Client: The site presents a tyrosine, a proline and other greasy side chains, with acidic and basic residues close by. How does a binder cover the nonpolar part while accommodating the charges? The target is an HRDC domain-containing protein from Paenibacillus, and the binder is a nanobody.

Target: TGGSSGRRDRSRVRDLSPSAVNETVFEQLRLIRRELAGREHVPSYIIFNDATLREMSVVCPQTEAEMLRVKGVGEVKYRKYGKPFLEFFQNEM

Starting nanobody: QVQLVESGGGLVQAGGSLRLSCTASGYSISIFNVAWYRQAPGKERELVAAIETDGSTFYADSVKGRFTISRDNTKNTVSLQMDSLKPEDTAVYYCNAVLAENVLPGRSEFWGQGTQVTVSS

Modelled complex:
Amino acid sequence: TGGSSGRRDRSRVRDLSPSAVNETVFEQLRLIRRELAGREHVPSYIIFNDATLREMSVVCPQTEAEMLRVKGVGEVKYRKYGKPFLEFFQNEM
Amino acid sequence: QVQLVESGGGLVQAGGSLRLSCTASGYSISIFNVAWYRQAPGKERELVAAIETDGSTFYADSVKGRFTISRDNTKNTVSLQMDSLKPEDTAVYYCNAVLAENVLPGRSEFWGQGTQVTVSS
């Protein structure tokens, strides 16, 4: 299926259920948000709320275009805050 | 449909106090992260204070120690107690609610119409 469906690290990630992987990703996104919110001096939800981060964890966007299709990620917010989250997916997923 | 109504604005002498209220209709205020913003003439809208669904609060440095945000779920209201008011606090204050979870169809962010606060010297 599309792109062989395999993952680069087959032994450990394949052993996790999809919901467990999604929760792990969600928690990592919350850490990125917390760091960024501290630098920006705003509440964490101003960056992206939990619903948006949960959707990111399911979609696993690999490109700017995919990120912009996540509900709650518009052009202005992406430009301000989106790069560390996209880089997480590109580097860790 | 969610509607937010601000109240409590007005004219007050420097050093005085006002209490702003933001009341939600349509849904419980408890499902939203709620913030107060303000905009003075000729200036950009700025975040003043926020309260998240878990009760966490945030305050802009310019108001910390003078303003207190709180939520009363039984009245479906978020309030901003503003003490030791200064002329620099003069602005239109807006209530903003952002849905914490995807539980409503349609939009996830709502704004009130604003309430004027004027602090005279």
């Amino acid at each position: 299926t599309g792109g062989s469906s395999g993952r680069r690290d087959r032994s450990r990630v394949r052993d996790l259920s999809p919901s467990a992987v999604n929760e792990t990703v969600f928690e990592q996104l919350r850490l990125i948000r917390r760091e960024l919110a501290g630098r920006e001096h705003v509440p964490s939800y101003i960056i992206f709320n939990d619903a948006t981060l949960r959707e990111m964890s399911v979609v696993c966007p690999q490109t700017e275009a995919e990120m912009l299709r996540v509900k709650g990620v518009g052009e202005v917010k992406y430009r301000k805050y989106g790069k560390p989250f996209l880089e997480f997916f590109q580097n860790e997923m | 449909q969610v509607q937010l109504v601000e109240s409590g604005g007005g004219l007050v002498q420097a050093g005085g106090s006002l209490r702003l209220s933001c009341t939600a209709s349509g849904y419980s205020i408890s499902i939203f992260n709620v913030a107060w913003y303000r905009q003075a003439p000729g200036k950009e809208r700025e975040l003043v204070a926020a309260i998240e669904t878990d009760g966490s609060t945030f305050y802009a440095d310019s108001v910390k120690g003078r303003f207190t945000i709180s939520r009363d779920n039984t009245k479906n209201t978020v309030s901003l107690q503003m003490d030791s008011l200064k002329p620099e606090d003069t602005a239109v204050y807006y209530c903003n609610a952002v849905l914490a979870e995807n539980v409503l169809p349609g939009r996830s962010e709502f704004w009130g119409q604003g309430t004027q606060v004027t602090v005279s010297s």

Consultant: All structures and effects here come from computation, not experiment. Numbering is sequential along each chain, with no antibody scheme. Initially, the binder's Asn33, Ala50, Glu52 and Val98 surround the target's helical Tyr45, while binder Phe58 covers a target loop, His41, Val42 and Pro43. Each candidate is compared with the template, meaning the best design so far.

Client: Does the Val98Trp candidate bind the target less well than the template?

Consultant: Yes, it is predicted to bind less well. Val98, in CDR3, rests against the target's Tyr45, and with tryptophan no reliable binding pose emerges. The large, rigid indole probably does not fit there.

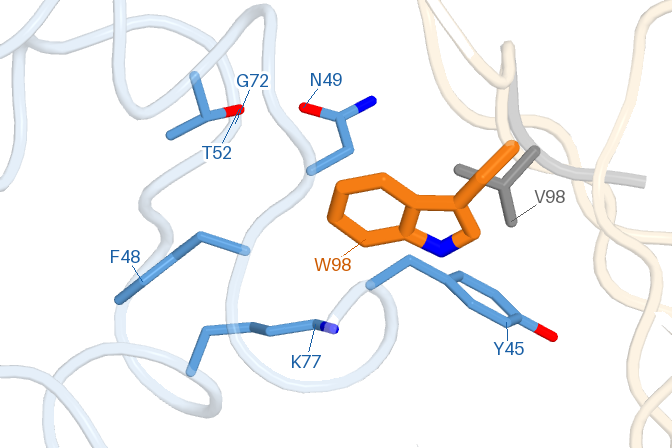
Val98Trp near target Tyr45, Asn49 and Lys77, with the old side chain gray, the new one orange and target residues blue. Dashes in these pictures mark polar contacts in a single prediction; the discussion ignores those that don't recur across predictions.

Client: Does Asn33Asp/Phe58Leu/Asn102Lys render the binder less effective?

Consultant: Yes, far less effective in the prediction, with no trustworthy pose. The mutations put a charge at the CDR1 contact with Tyr45, remove the CDR2 ring covering the target's His41 loop, and add a positive charge where CDR3 grazes the target's Lys71. Any of them could be responsible.

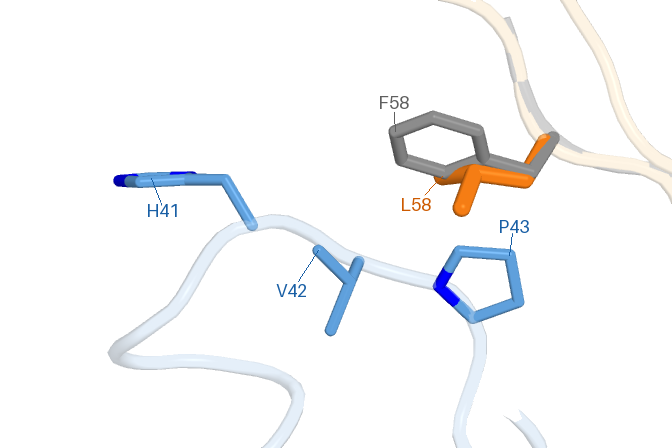
Phe58Leu overlaid on the template's pose, with target His41, Val42 and Pro43.

Client: Does Leu104Val confer improved recognition of the target?

Consultant: No, predicted recognition is essentially unaffected. Neither side chain at this CDR3 position keeps steady contact with the target. The backbone hydrogen bond between binder Leu99 and target Asn49 disappears, at no evident cost. The template stays.

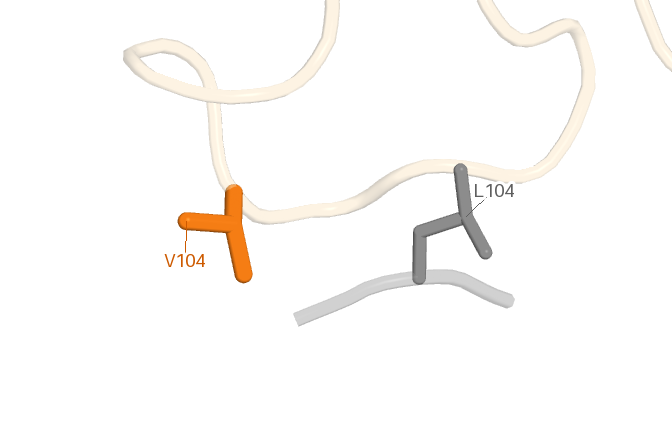
Leu104Val with the earlier binder overlaid on the new pose, and no target residue close enough to draw.

Client: Suppose Ala35Trp/Glu52Phe/Val98Tyr were present. Would this become a poorer binder?

Consultant: Yes, a far poorer one is expected, and its placement is uncertain. Binder Glu52 and Val98 lie against the target's Tyr45, and Ala35 just reaches it. Adding so many rings around one tyrosine plausibly overcrowds it.

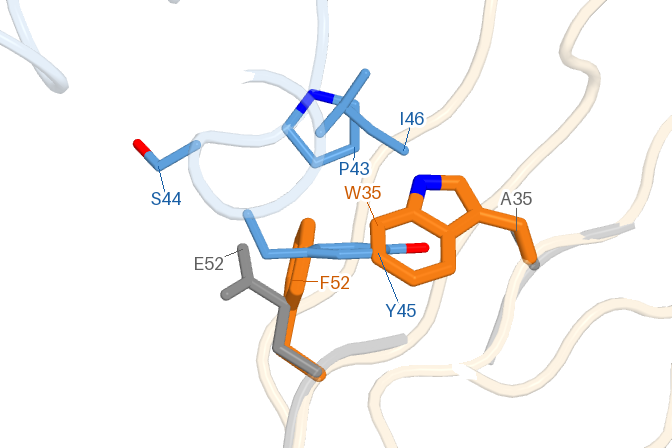
Glu52Phe and Ala35Trp overlaid on the template's pose, with target Pro43, Tyr45 and Ile46.

Client: Does the Val98Met candidate bind less well than the template?

Consultant: No, it is predicted to bind about as well. Methionine keeps valine's contact with Tyr45, while the binder's framework Leu47 shifts from the target's Pro43 to Val42. A flexible chain can presumably adapt where tryptophan cannot. With nothing gained, valine stays.

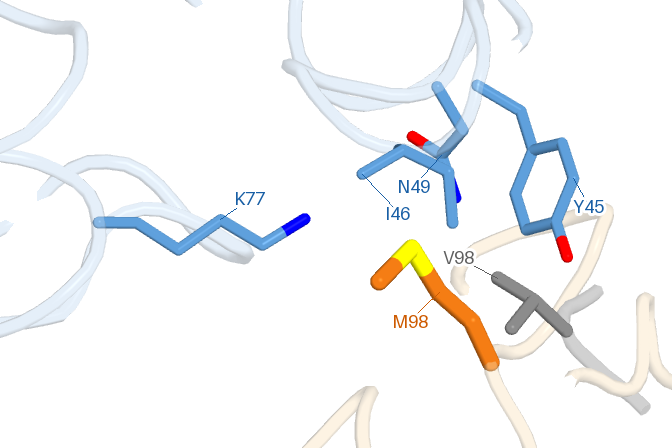
Val98Met with target Tyr45, Ile46, Asn49 and Lys77.

Client: Does Asn33His/Glu52Arg/Phe58Trp render the binder less effective?

Consultant: Yes, less effective by prediction, and without a dependable pose. The binder's contacts with Tyr45 at 33 and 52 both grow, the latter reversing its charge, and the ring over the His41 loop enlarges too. Their effects cannot be separated.

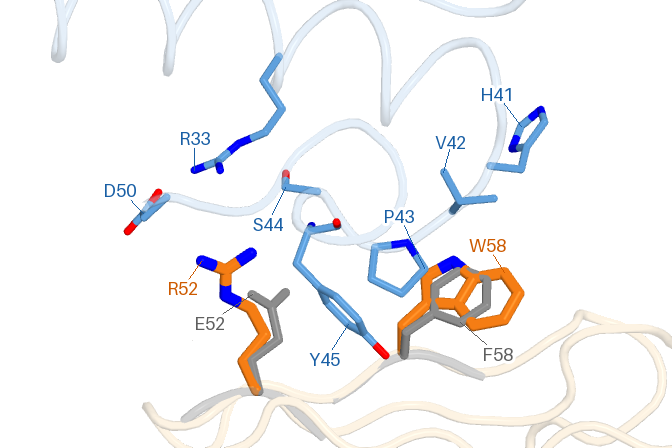
Phe58Trp and Glu52Arg overlaid on the template's pose, with target His41, Pro43 and Tyr45.

Client: Does Val34Glu/Glu52Phe/Gly106Tyr confer improved recognition?

Consultant: No, predicted recognition worsens sharply, leaving no credible pose. Binder Val34 only brushes Tyr45 and probably faces the nanobody's core, a poor place for a charge. Gly106 makes a backbone hydrogen bond to the target's Lys71, which a bulky replacement could disturb. Glu52's contact with Tyr45 changes as well, so the cause is open.

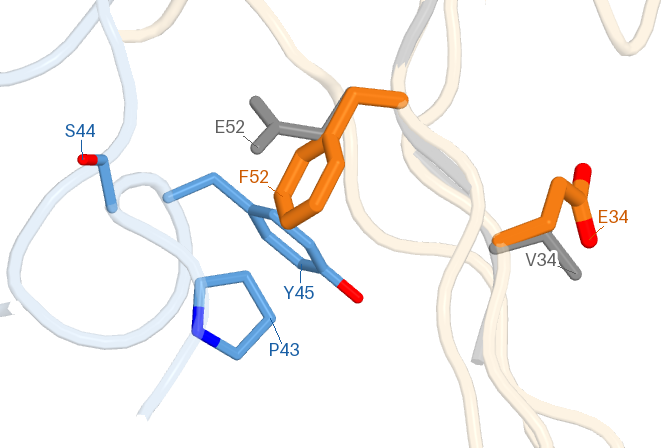
Glu52Phe and Val34Glu overlaid on the template's pose, with target Pro43, Ser44 and Tyr45.

Client: Suppose Asn33Ser/Phe58Ile/Val98Ala were present. Would the binder be poorer?

Consultant: Yes, much poorer in the model, which cannot settle on a pose. Each mutation shrinks a contacting side chain, at 33 and 98 against Tyr45, and at 58 against the His41 loop. Together they may leave too little surface in contact.

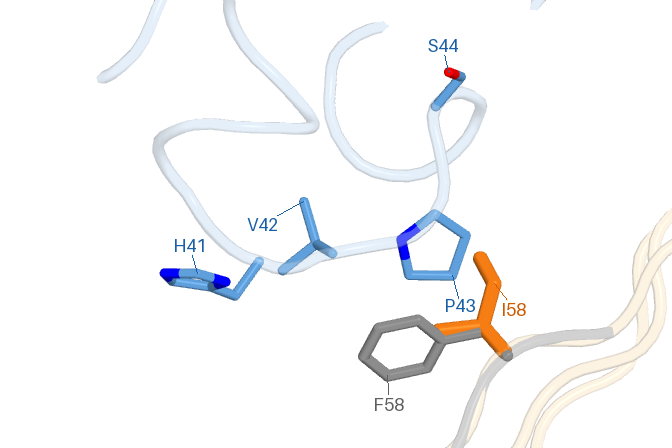
Phe58Ile overlaid on the template's pose, with target His41, Val42, Pro43 and Ser44.

Client: Does the Leu99Phe candidate bind less well than the template?

Consultant: No, about as well, as predicted binding goes. Leu99's backbone hydrogen bond to the target's Asn49 gives way to a glancing contact, and binder Leu47 picks up Val42. This CDR3 position seems to tolerate a ring, but the mutation is not kept.

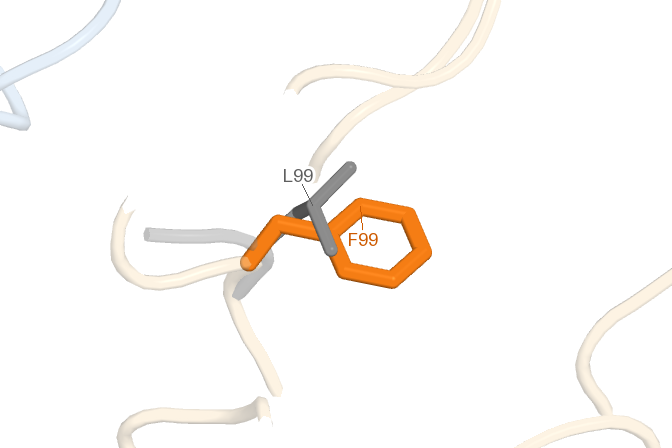
Leu99Phe, with no target residue close enough to draw.

Client: Does Asn33Thr/Ala100Ile/Glu101Leu render the binder less effective?

Consultant: Yes, it is computed to be far less effective, with no reliable pose. Binder Glu101 sits near the target's Asp50, so removing that like charge looks reasonable. However, branched side chains also arrive at 33, against Tyr45, and at 100, where alanine skims Asp50 and Ala51. Either could mask a benefit.

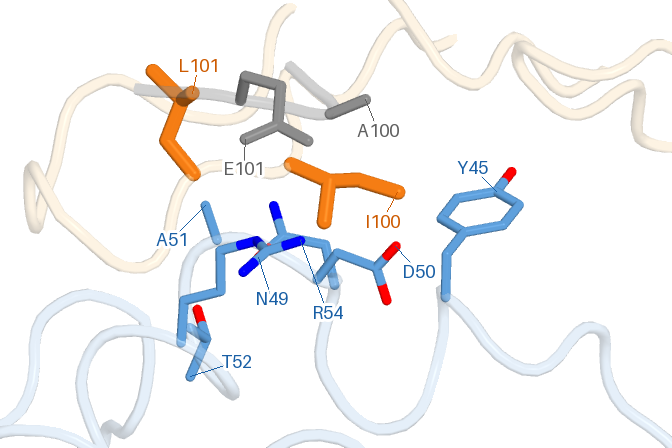
Glu101Leu and Ala100Ile overlaid on the template's pose, with target Asn49, Asp50 and Ala51.

Client: Does Phe58Ile alone confer improved recognition?

Consultant: No, modelled recognition worsens greatly, and the pose becomes uncertain. Phenylalanine spans the target's His41, Val42 and Pro43, and flat rings generally sit well against proline and histidine. Isoleucine is also hydrophobic, so shape and reach appear to matter. This mutation could by itself account for the loss with Asn33Ser/Phe58Ile/Val98Ala.

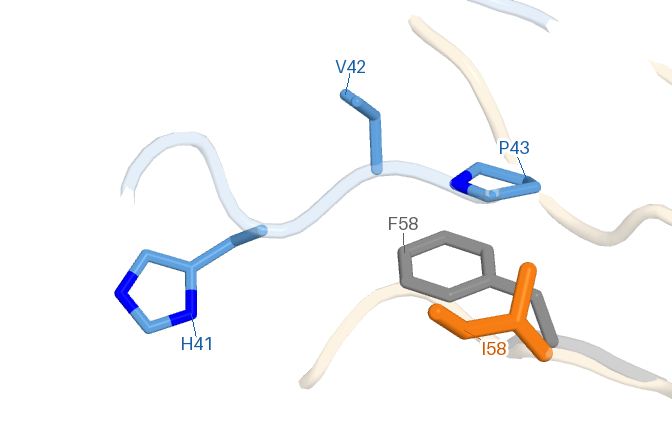
Phe58Ile overlaid on the template's pose, with target His41, Val42 and Pro43.

Client: Suppose Leu99Tyr/Asn102Thr/Ser108Asn were present. Would the binder be poorer?

Consultant: No, it is predicted to be a better one, and it becomes the template. Tyr99 keeps the backbone hydrogen bond to the target's Asn49. Thr102 also makes one to Asn49, where asparagine only grazed Ala51 and Lys71. Asn108 lightly meets Gly72, whereas serine had no steady partner. Elsewhere, binder Val103 settles against Ala51 and Lys71, and Leu47 against Val42. CDR3 seems better seated, though no single mutation can take the credit.

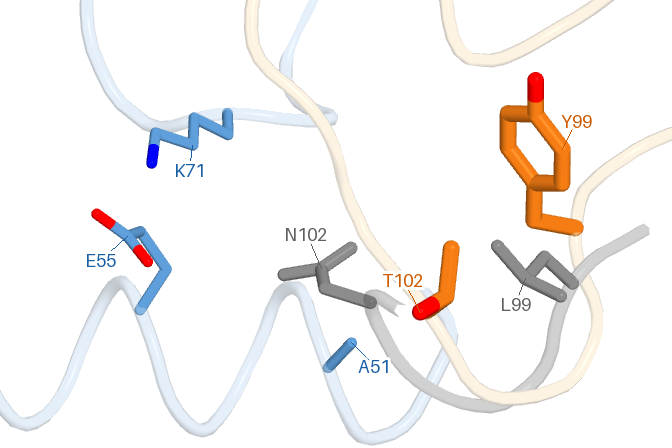
Asn102Thr and Leu99Tyr with target Ala51, Glu55 and Lys71.

Client: Does the Asn33Tyr/Phe58Val/Asn108Tyr candidate bind less well than this template?

Consultant: Yes, far less well by prediction, with no convincing pose. Rings arrive beside the target's Tyr45 and Gly72, while the ring over its His41 loop goes. Given the isoleucine result, valine at 58 is a likely contributor.

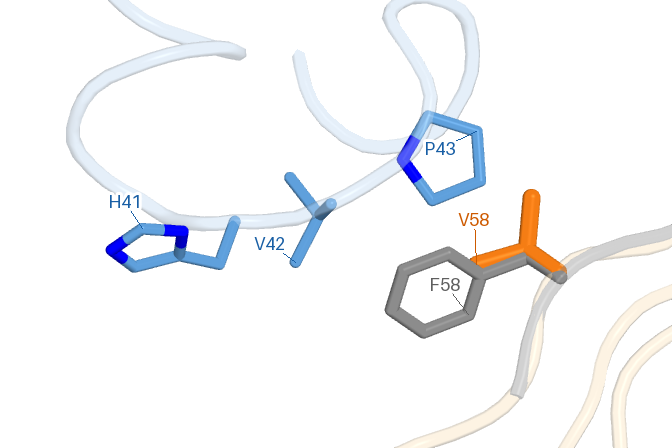
Phe58Val overlaid on the template's pose, with target His41, Val42 and Pro43.

Client: Does Glu101Lys render the binder less effective?

Consultant: No, it is predicted to be more effective, and is carried forward in the template. Both side chains only brush the target's Ala51, so direct contacts do not explain the gain. Glu101 lies near the target's Asp50 in the starting design, which suggests that a positive charge suits this acidic neighborhood, although no salt bridge is seen.

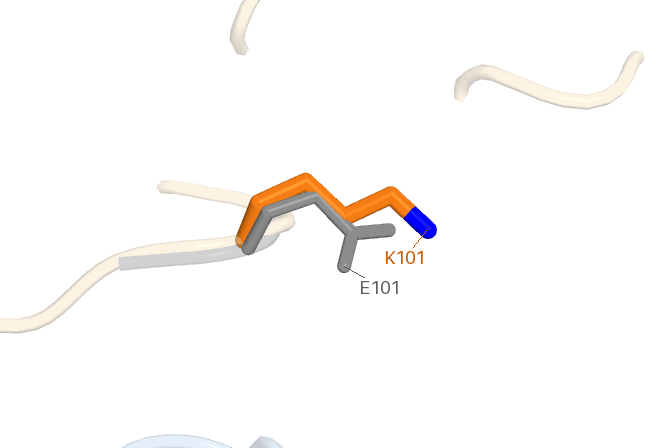
Glu101Lys, with no target residue close enough to draw.

Client: Does Glu52Phe alone confer improved recognition?

Consultant: No, predicted recognition falls steeply, and no pose is dependable. Glu52, in CDR2, lies against the target's Tyr45. Ring stacking might sound attractive, but this spot may need glutamate's slim shape or its carboxylate. The earlier combinations containing Glu52Phe fit that reading.

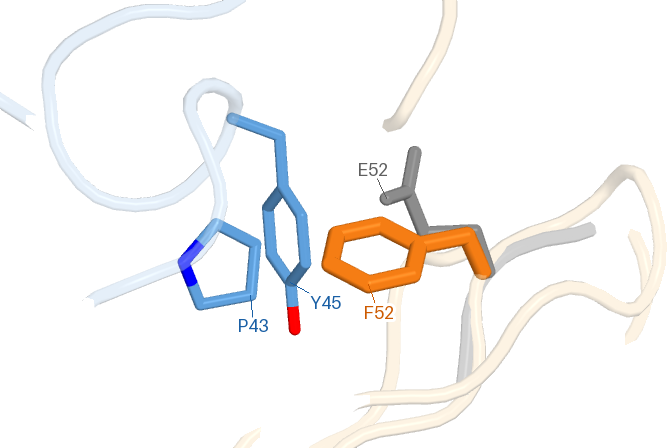
Glu52Phe overlaid on the template's pose, with target Pro43 and Tyr45.

Client: Suppose Asn33Pro/Ala35Val/Tyr99Asn were present. Would the binder be poorer?

Consultant: Yes, far poorer in the prediction, with its position unresolved. Proline constrains the backbone at a contact with Tyr45, valine adds bulk where Ala35 just reaches that ring, and the residue hydrogen-bonded to the target's Asn49 changes. The blame cannot be divided.

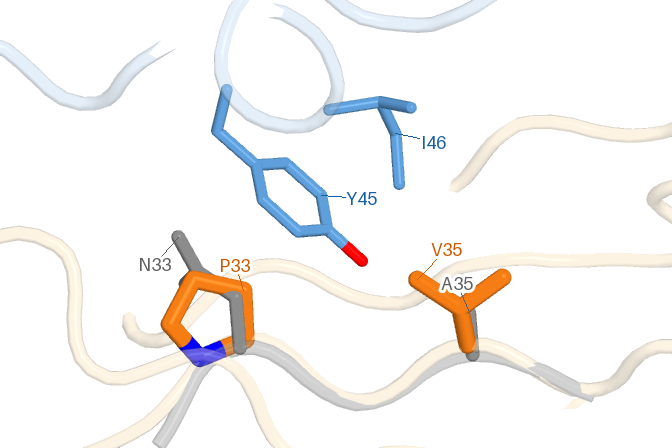
Asn33Pro and Ala35Val overlaid on the template's pose, with target Tyr45 and Ile46.

Client: Does the Ala35Glu candidate bind less well than the template?

Consultant: Yes, it is expected to bind far less well, and no pose is trustworthy. Ala35, in CDR1, has only slight contact with the target's Tyr45, but its smallness may be what leaves room for the ring. Glutamate probably crowds that space and buries a charge. The combinations with tryptophan or valine here are consistent with crowding.

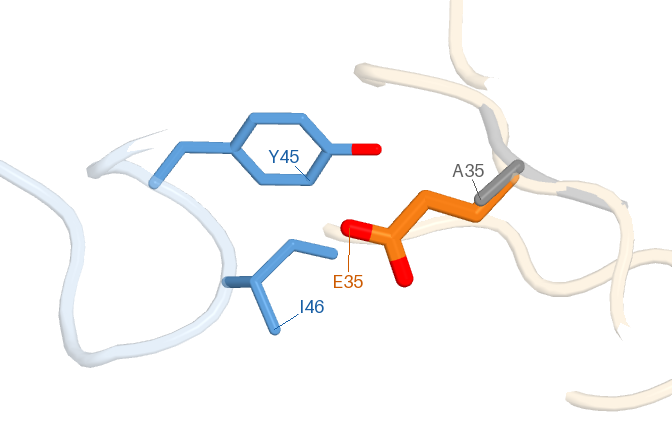
Ala35Glu overlaid on the template's pose, with target Tyr45 and Ile46.

Client: Does Asn33Ile/Leu104Tyr/Pro105Gln render the binder less effective?

Consultant: Yes, much less effective as modelled, without a reliable pose. In the template, binder Pro105 leans on the target's Lys71 and Leu104 skims it. Losing proline may loosen CDR3, but the Asn33 contact with Tyr45 is altered too, so that remains a guess.

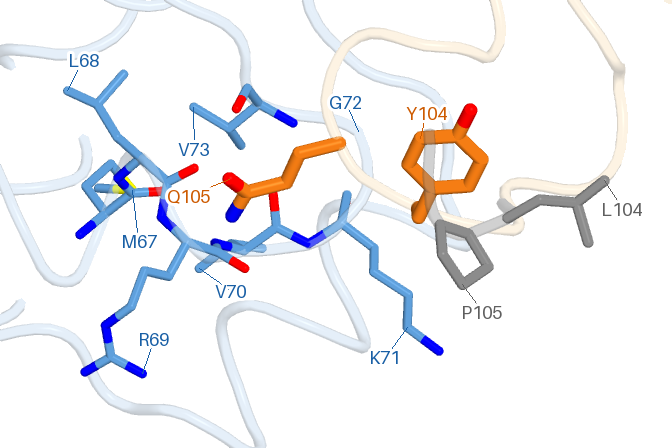
Pro105Gln and Leu104Tyr overlaid on the template's pose, with target Val70, Lys71 and Gly72.

Client: Does Glu52Tyr/Thr102Tyr/Val103Trp confer improved recognition?

Consultant: No, computed recognition is far worse, and the pose is in doubt. Binder Val103 nestles among the target's Ala51, Glu55 and Lys71, and Thr102 makes its backbone hydrogen bond to Asn49. Large rings may disrupt both, while tyrosine at 52 probably shares phenylalanine's difficulty beside Tyr45.

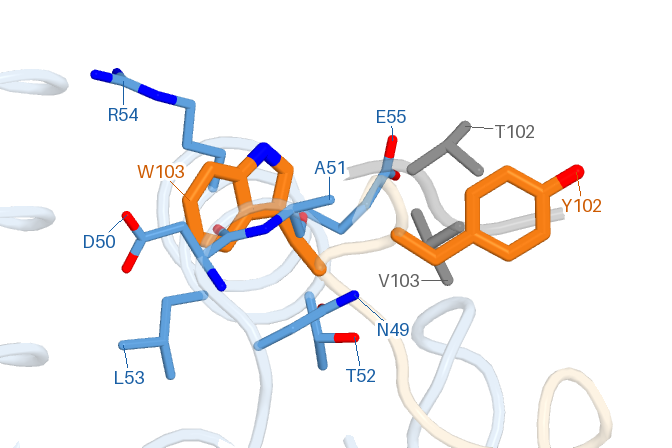
Val103Trp and Thr102Tyr overlaid on the template's pose, with target Asn49, Ala51 and Glu55.

Client: Which design comes out best overall?

Consultant: The one carrying Leu99Tyr/Glu101Lys/Asn102Thr/Ser108Asn, all in CDR3. It is predicted to bind far better than the start, though its modelled interface is only moderately confident.

Final nanobody: QVQLVESGGGLVQAGGSLRLSCTASGYSISIFNVAWYRQAPGKERELVAAIETDGSTFYADSVKGRFTISRDNTKNTVSLQMDSLKPEDTAVYYCNAVYAKTVLPGRNEFWGQGTQVTVSS

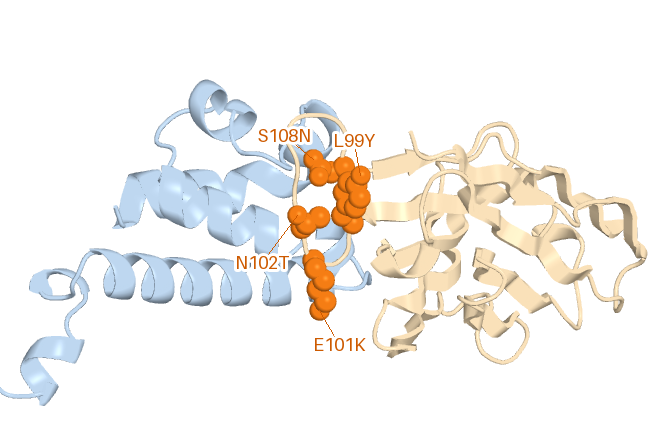
The whole final complex, with the target pale blue, the binder pale orange and side chains differing from the start as orange spheres.

Client: So what does this target want from a binder?

Consultant: The predictions favor a close fit around the target's Tyr45, made by binder Asn33, Ala50, Glu52 and Val98, with a small Ala35 alongside. Position 98 accepts valine or flexible methionine. Asn33 looks worth keeping, although it never changes alone. Over the target's His41, Val42 and Pro43, they favor phenylalanine at 58, with Leu47 beside Val42.

In CDR3, they favor Tyr99 and Thr102 making backbone hydrogen bonds to Asn49, compact Val103 and Pro105 against Lys71, and lysine over glutamate at 101. The support for Tyr99, Thr102 and Asn108 applies only to the group.

They argue against extra rings crowding Tyr45, glutamate at 35, and an aliphatic replacement for Phe58.